Target, a mitochondrial-like aspartate aminotransferase from Deuterostomia (possibly one domain of it): MYSNPPLNGARIASIILNTPDLRKEWLVEVKGMADRIIGMRTQLVSNLKKEGSSHNWQHITDQIGMFCFTGLKPEQVERLTKEFSIYMTKDGRISMAGVTSGNVGYLAHAIHQVTK

Starting nanobody: QVQLQESGGGLVQAGGSLRLSCAASGNTFGIYEMGWYRQAPGKERELVASIFLEDLTNYADSVKGRFTISRDNAKNTVYLQMNSLKPEDTAVYYCAAYRPPRDRYGRYLFGAEEYWGQGTQVTVSS

Here is the predicted structure of the unmutated complex.
């Protein structure tokens, strides 16, 4: 019987990958995430241009995967946290998994404000 | 918690090759991206290569064409094949793994849950 302990990632992944219907649903979700991340990188750069940013943000669309190196300096990251409640890693990486059509405009605005 | 264990570092002559391995253990569900970073003496830690899912990869310009990142998801292990090594590749190499945080409603947040290995020394002699 599967009790309700704190699950670890290896056990969760094993259950999903060994249960055919769950594996198919998981693969669809992962594929959808990858596709959405590509779109959100494009949208972020487009919105940065619309904000009037003079910086080159092409590295945002040139990168692949979930995490984006924004190129922001630590003090700019701190301003994003304090002024905009946007939390990213100290070295200026942001998870594109958290970027949506609903918040990408806000994210671009905030990045422009701390980089202008 | 996630534990990362690197192996495969060492001393090698310029032009040589090394293969680094990083095995992840513990709660690895939702770790979609892993990578290799390096830190040379007196320099900041820099990305070397990262892999998202099975095959979506990034490389630093300085290693493109020489290094290859790969991942075996069944073993929760990421590899860095380093060919044509140069003295400037001398550094401590760190494995990293990342999980996107979620709020209580399951929505992804910006930030990252970051996990780091202890590092493995690579020394390339001229």
């Amino acid at each position: 019987m599967y009790s309700n302990p704190p699950l670890n990632g290896a056990r969760i992944a094993s259950i999903i990958l060994n249960t055919p219907d769950l594996r198919k649903e998981w693969l669809v979700e992962v594929k959808g995430m990858a596709d959405r991340i590509i779109g959100m990188r494009t949208q972020l750069v487009s919105n940065l241009k619309k904000e009037g940013s003079s910086h080159n943000w092409q590295h945002i669309t040139d990168q692949i995967g979930m995490f984006c190196f924004t190129g922001l300096k630590p003090e700019q990251v701190e301003r994003l946290t304090k002024e905009f409640s946007i939390y990213m890693t100290k070295d200026g990486r942001i998870s594109m998994a958290g970027v949506t059509s609903g918040n990408v405009g806000y994210l671009a605005h905030a990045i422009h404000q701390v980089t202008k | 918690q996630v534990q990362l264990q690197e192996s495969g570092g060492g001393l090698v002559q310029a032009g040589g090759s090394l293969r680094l391995s990083c095995a992840a253990s513990g709660n690895t569900f939702g770790i979609y991206e892993m990578g290799w970073y390096r830190q040379a003496p007196g320099k900041e830690r820099e990305l070397v290569a990262s892999i998202f899912l099975e095959d979506l990869t990034n490389y630093a310009d300085s290693v493109k064409g020489r290094f290859t990142i790969s991942r075996d998801n069944a073993k929760n292990t990421v590899y860095l094949q380093m060919n044509s090594l140069k003295p400037e590749d001398t550094a401590v190499y760190y494995c990293a793994a990342y999980r996107p945080p979620r709020d209580r409603y399951g929505r992804y947040l910006f930030g990252a849950e970051e996990y780091w290995g202890q590092g493995t020394q690579v020394t390339v002699s001229s």

The site combined a helical face of the target (W26, V30, M33, A34, I37), the loop and strand from Q63 to F69, and a patch running from I86 to V99. The nanobody's CDR1 and CDR2 lay mainly against the first two, while CDR3 reached across to the third. Numbering is sequential along each chain and follows no antibody scheme. All structures and binding effects here were computed, and none was observed experimentally.

## Variant 1: N58->D

N58, in the binder's CDR2, packed against target I64 and hydrogen-bonded to its backbone. With aspartate there, binding was predicted to be comparable, and the starting design remained the current lead. D58 kept a hydrogen bond to that backbone but lost the packing, suggesting that either small polar residue could serve in this setting.

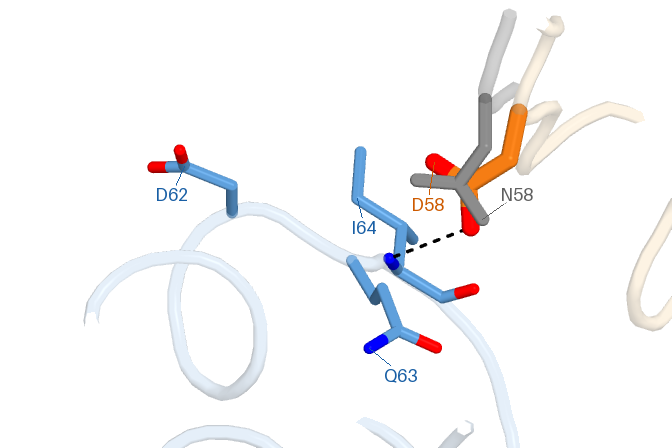
N58->D beside target D62, Q63 and I64, with the old side chain gray, the new one orange and target residues blue. Only one of the repeated predictions is pictured each time, with dashes for its possible hydrogen bonds; the text counts only contacts that most of the models share.

## Variant 2: G111->I

G111, in CDR3, made a backbone-to-backbone hydrogen bond with target Y87. G111->I in the binder strengthened predicted binding and was carried forward. I111 packed against target M88, while the Y87 bond disappeared, as did one from binder E33 to the target's F67 backbone. Glycine has no side chain to bury, so the added hydrophobic contact probably outweighed those losses.

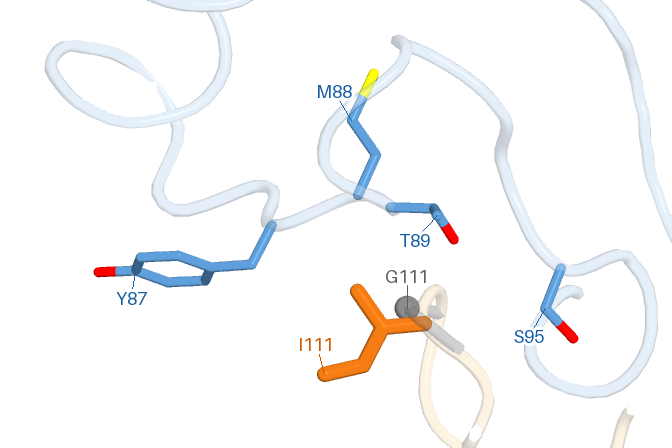
G111->I with target Y87, M88, T89 and S95.

## Variant 3: N58->H

Binder N58 still packed on target I64 and bonded to its backbone. With N58->H, the model suggested, the binder might well bind less avidly, so the replacement was dropped. H58 made no lasting target contact, and binder F110 lost its packing on target I94. The larger ring may have been unable to meet the loop backbone as asparagine and aspartate did.

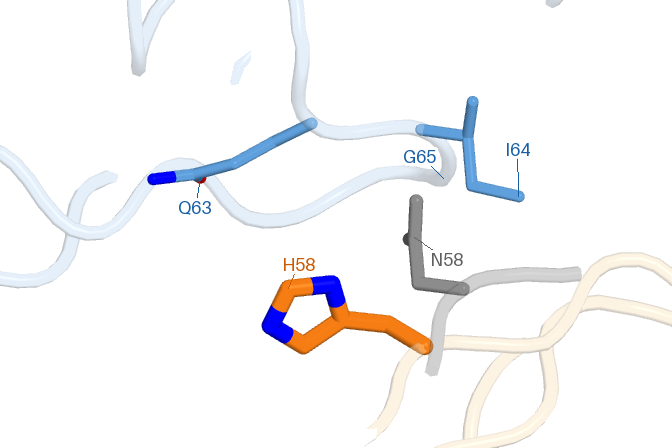
N58->H with target Q63, I64 and G65.

## Variant 4: F52->V

F52, in CDR2, rested against target A34, I37 and G65. When F52->V was introduced, predicted binding improved, and this variant became the current lead. V52 only grazed target V30, A34 and G65, but contacts changed elsewhere. Binder E33 gained packing on target G65, binder E114 on target F67, and binder L109 formed a backbone hydrogen bond with target G98. The binder lost contacts from Y37 to target R93 and from L47 to target F69, plus N58's hydrogen bond. Removing the bulky ring may have let the rest of the interface settle better.

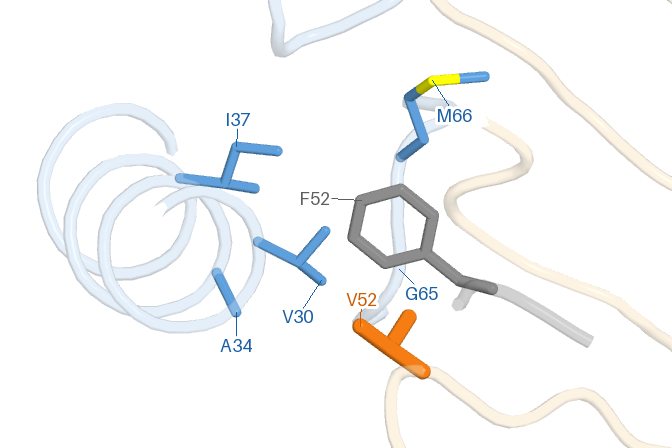
F52->V with target V30, A34, I37, G65 and M66.

## Variant 5: Y32->F

Y32, in CDR1, lay against target V30, M33, A34, I37 and M66, and hydrogen-bonded to the A34 backbone. If phenylalanine took its place, binding was likely to be similar, and the lead kept tyrosine. F32 preserved all the packing without the hydrogen bond, so the ring seemed to matter more than the hydroxyl on this hydrophobic surface.

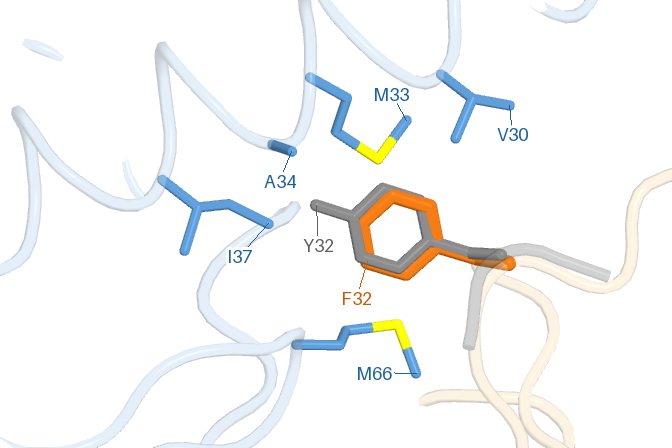
Y32->F with target V30, M33, A34, I37 and M66.

## Variant 6: N27->D

N27, also in CDR1, had no persistent contact with the target. N27->D left computed binding essentially as it was and was not kept. D27 made no lasting contact either, so the new charge presumably had little to interact with.

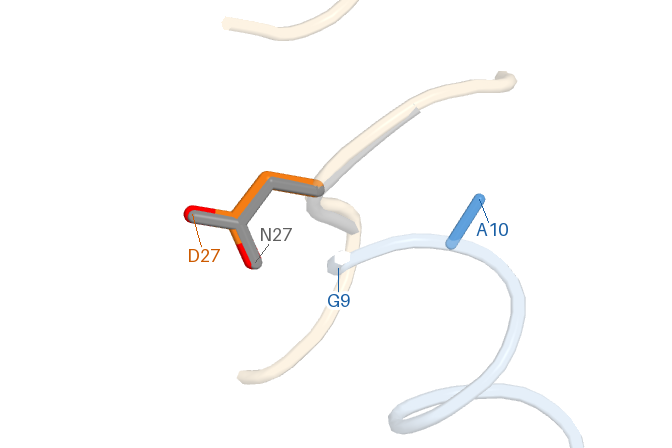
N27->D with target G9 and A10, the old binder superimposed on the new pose.

## Variant 7: Y98->P

Y98, in CDR3, packed against target M66 and F67. With proline there, the binder was predicted to bind far less avidly, and the lead stood. P98 touched the same residues, but the pose shifted. Binder P100 left target M66, and binder Y108 left target M33 and A97. New contacts from binder P101, I111 and A112 apparently did not compensate. The tyrosine may have been holding CDR3 in position.

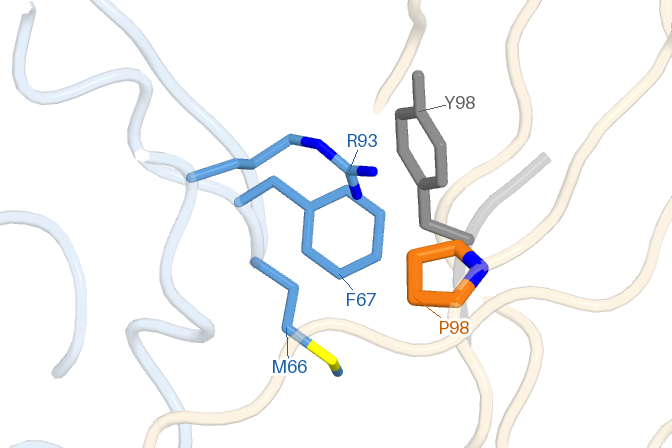
Y98->P with target M66, F67 and R93.

## Variant 8: E114->M

E114, late in CDR3, packed on target F67 and formed a salt bridge with target R93. When methionine was introduced, predicted binding declined sharply, so glutamate stayed. M114 kept the packing but could not pair with the arginine, and binder L109 lost its bond to target G98. Despite new contacts with target Y87 and S95 elsewhere, losing the charge pair was the likeliest cause.

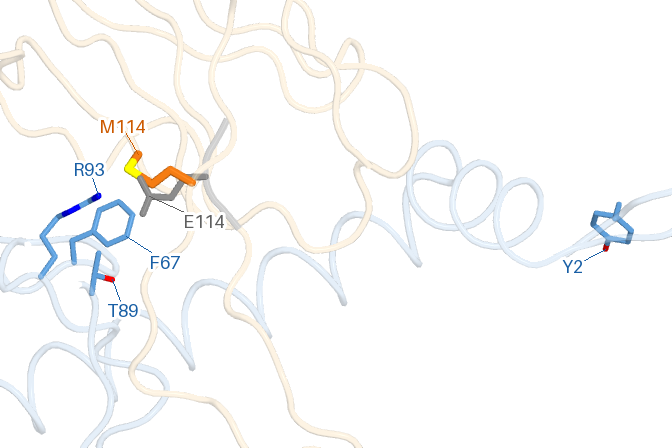
E114->M with target Y2, F67, T89 and R93.

## Variant 9: L109->V

L109, in CDR3, hydrogen-bonded through its backbone to that of target G98. If valine replaced it, binding was expected to be poorer, and the lead was unchanged. V109 merely brushed target S95 and G98 and lost the bond, although binder I111 gained packing on target Y87. Valine branches close to the main chain, which may have disturbed the backbone geometry that the bond needed.

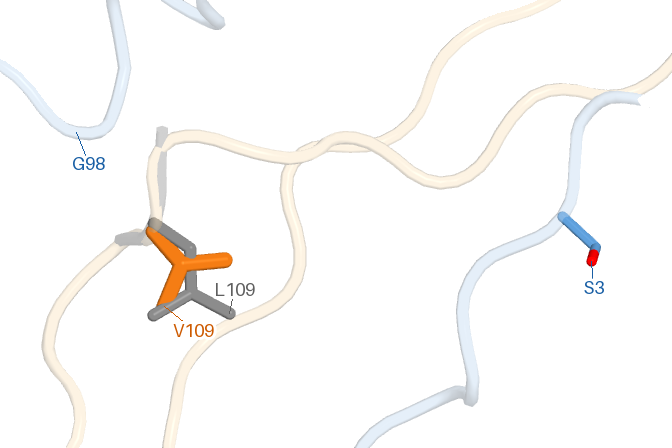
L109->V with target S3 and G98.

## Variant 10: N58->D

In the current lead, now carrying I111 and V52, binder N58 only packed against target I64. This time N58->D strengthened predicted binding and was carried forward. D58 packed on target Q63 and I64 and hydrogen-bonded to the backbones of I64 and G65. A carboxylate is well suited to accepting bonds from backbone NH groups. In variant 1 it had merely exchanged one hydrogen bond for another; here it restored bonding lost with F52->V, which probably explains the difference.

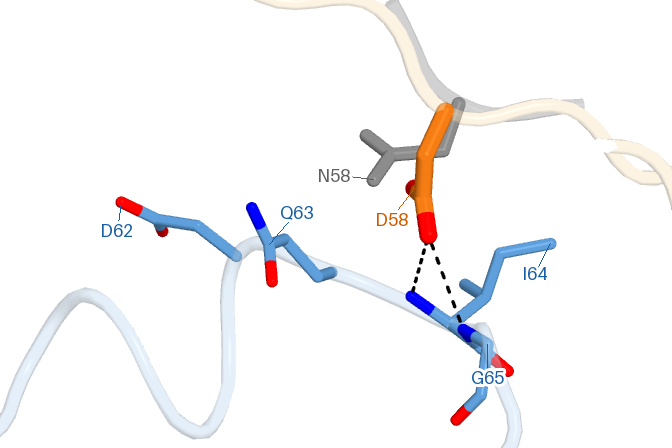
N58->D with target D62, Q63, I64 and G65.

## Variant 11: P101->V

P101, in CDR3, made no consistent contact with the target. With P101->V, the binder was predicted to bind more avidly, and this became the current lead. V101 made no consistent contact either, so the contacts did not explain the gain. A change in the loop's conformational preferences was one untested possibility.

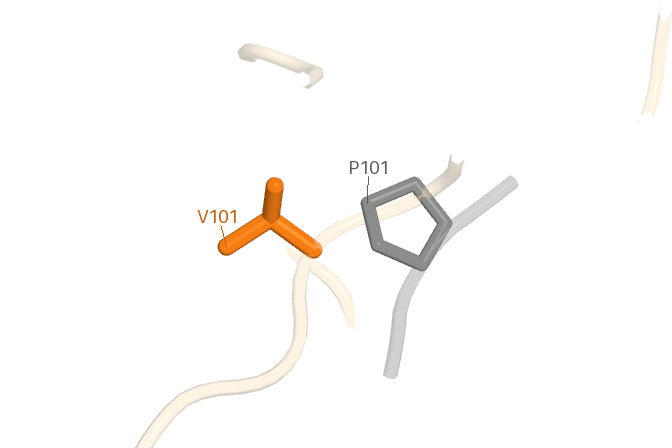
P101->V, with no target residue near enough to be drawn.

## Variant 12: L53->N

L53, in CDR2, packed against V30 and K31 on the target helix. When asparagine was introduced, predicted binding fell steeply, and leucine was retained. The variant could not be placed reliably on the target, leaving no new contacts to interpret. A polar amide was probably a poor substitute against valine and the aliphatic stem of lysine.

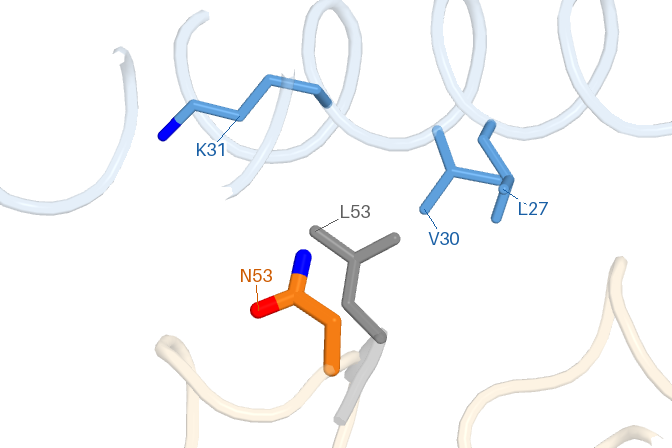
L53->N with target L27, V30 and K31, the variant superimposed on the earlier design's pose.

## Variant 13: Y98->M

Binder Y98 still sat against target M66 and F67. If methionine was substituted, binding was likely to be much poorer, so the lead stood. M98 packed on target F67 and R93, and the pose moved again. Binder L47, V52 and L53 gained contacts, but CDR1 lost those from F29 to target W26 and from Y32 to target V30 and M33. Since proline and methionine both displaced the binder, this position seemed to need tyrosine's shape, beyond simple hydrophobicity.

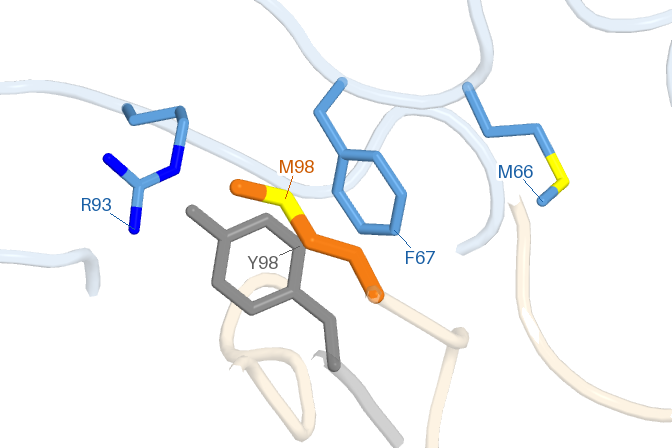
Y98->M with target M66, F67 and R93.

## Variant 14: F110->Y

F110, in CDR3, nestled among target I86, I94, G98 and V99, with a backbone hydrogen bond to target S95. F110->Y greatly weakened predicted binding and was discarded. The model found no dependable binding mode for it. The added hydroxyl may have lacked room or a polar partner in this hydrophobic pocket.

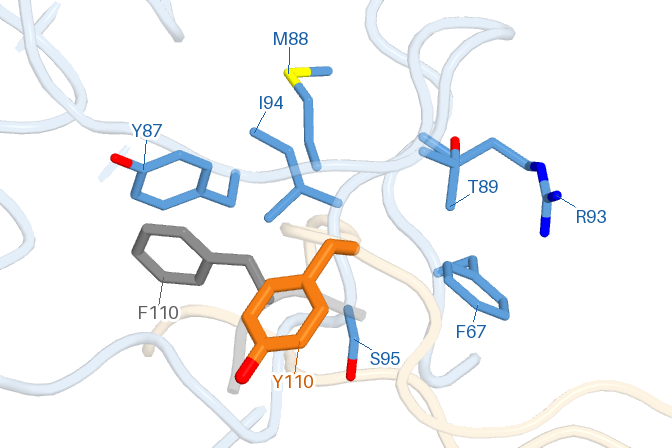
F110->Y with target F67, Y87, M88, T89, R93, I94 and S95, the variant superimposed on the earlier design's pose.

## Variant 15: I111->L

Binder I111 packed against target M88. With leucine there, the binder was expected to bind much as before, and isoleucine stayed. L111 touched target Y87, M88 and T89, but the wider contact brought no clear gain. Either aliphatic shape apparently sufficed.

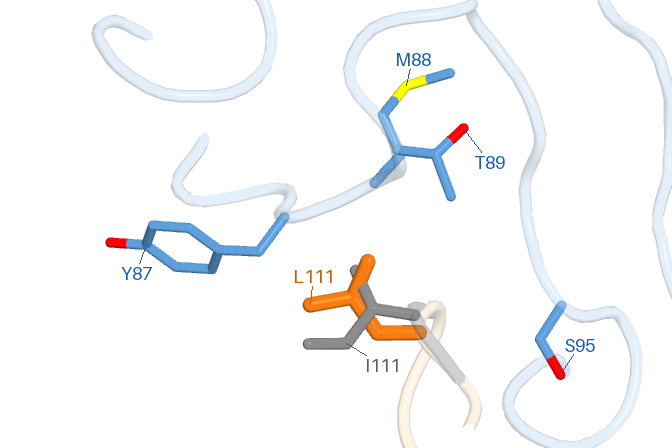
I111->L with target Y87, M88, T89 and S95.

## The resulting design

The best design came from variant 11 and carried F52->V, N58->D, P101->V and G111->I. Its interface was modelled with confidence, and its predicted binding was far better than that of the start.

Final sequence: QVQLQESGGGLVQAGGSLRLSCAASGNTFGIYEMGWYRQAPGKERELVASIVLEDLTDYADSVKGRFTISRDNAKNTVYLQMNSLKPEDTAVYYCAAYRPVRDRYGRYLFIAEEYWGQGTQVTVSS

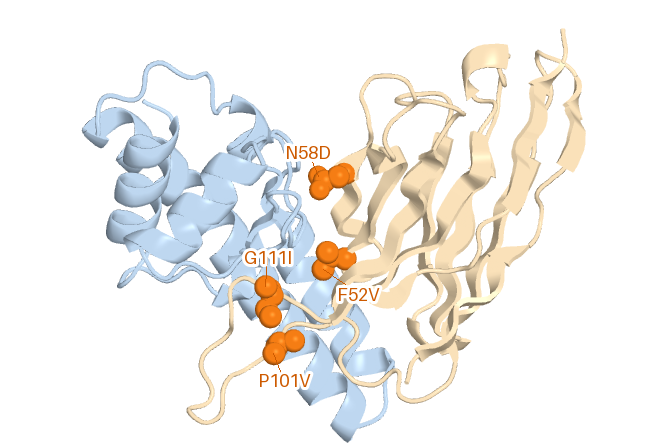
The whole final complex, with the target pale blue, the binder pale orange and side chains that differ from the start shown as orange spheres.

The predictions favored a mostly hydrophobic interface with well-placed acidic residues. In CDR3, that meant Y98 against target M66 and F67, F110 in the pocket by target I86, I94 and V99, isoleucine or leucine at 111 against target M88, and E114 paired with target R93. Leucine at 109 preserved the backbone bond to target G98, and valine was preferred to proline at 101 for unclear reasons.

Against the target helix, they favored an aromatic ring at binder position 32, leucine at 53 and the smaller valine at 52. Aspartate at 58 suited the target's I64 and G65 backbone once V52 and I111 were present. The changes to avoid were added polarity at 53 or 110, loss of the ring at 98 or the charge at 114, histidine at 58 and valine at 109.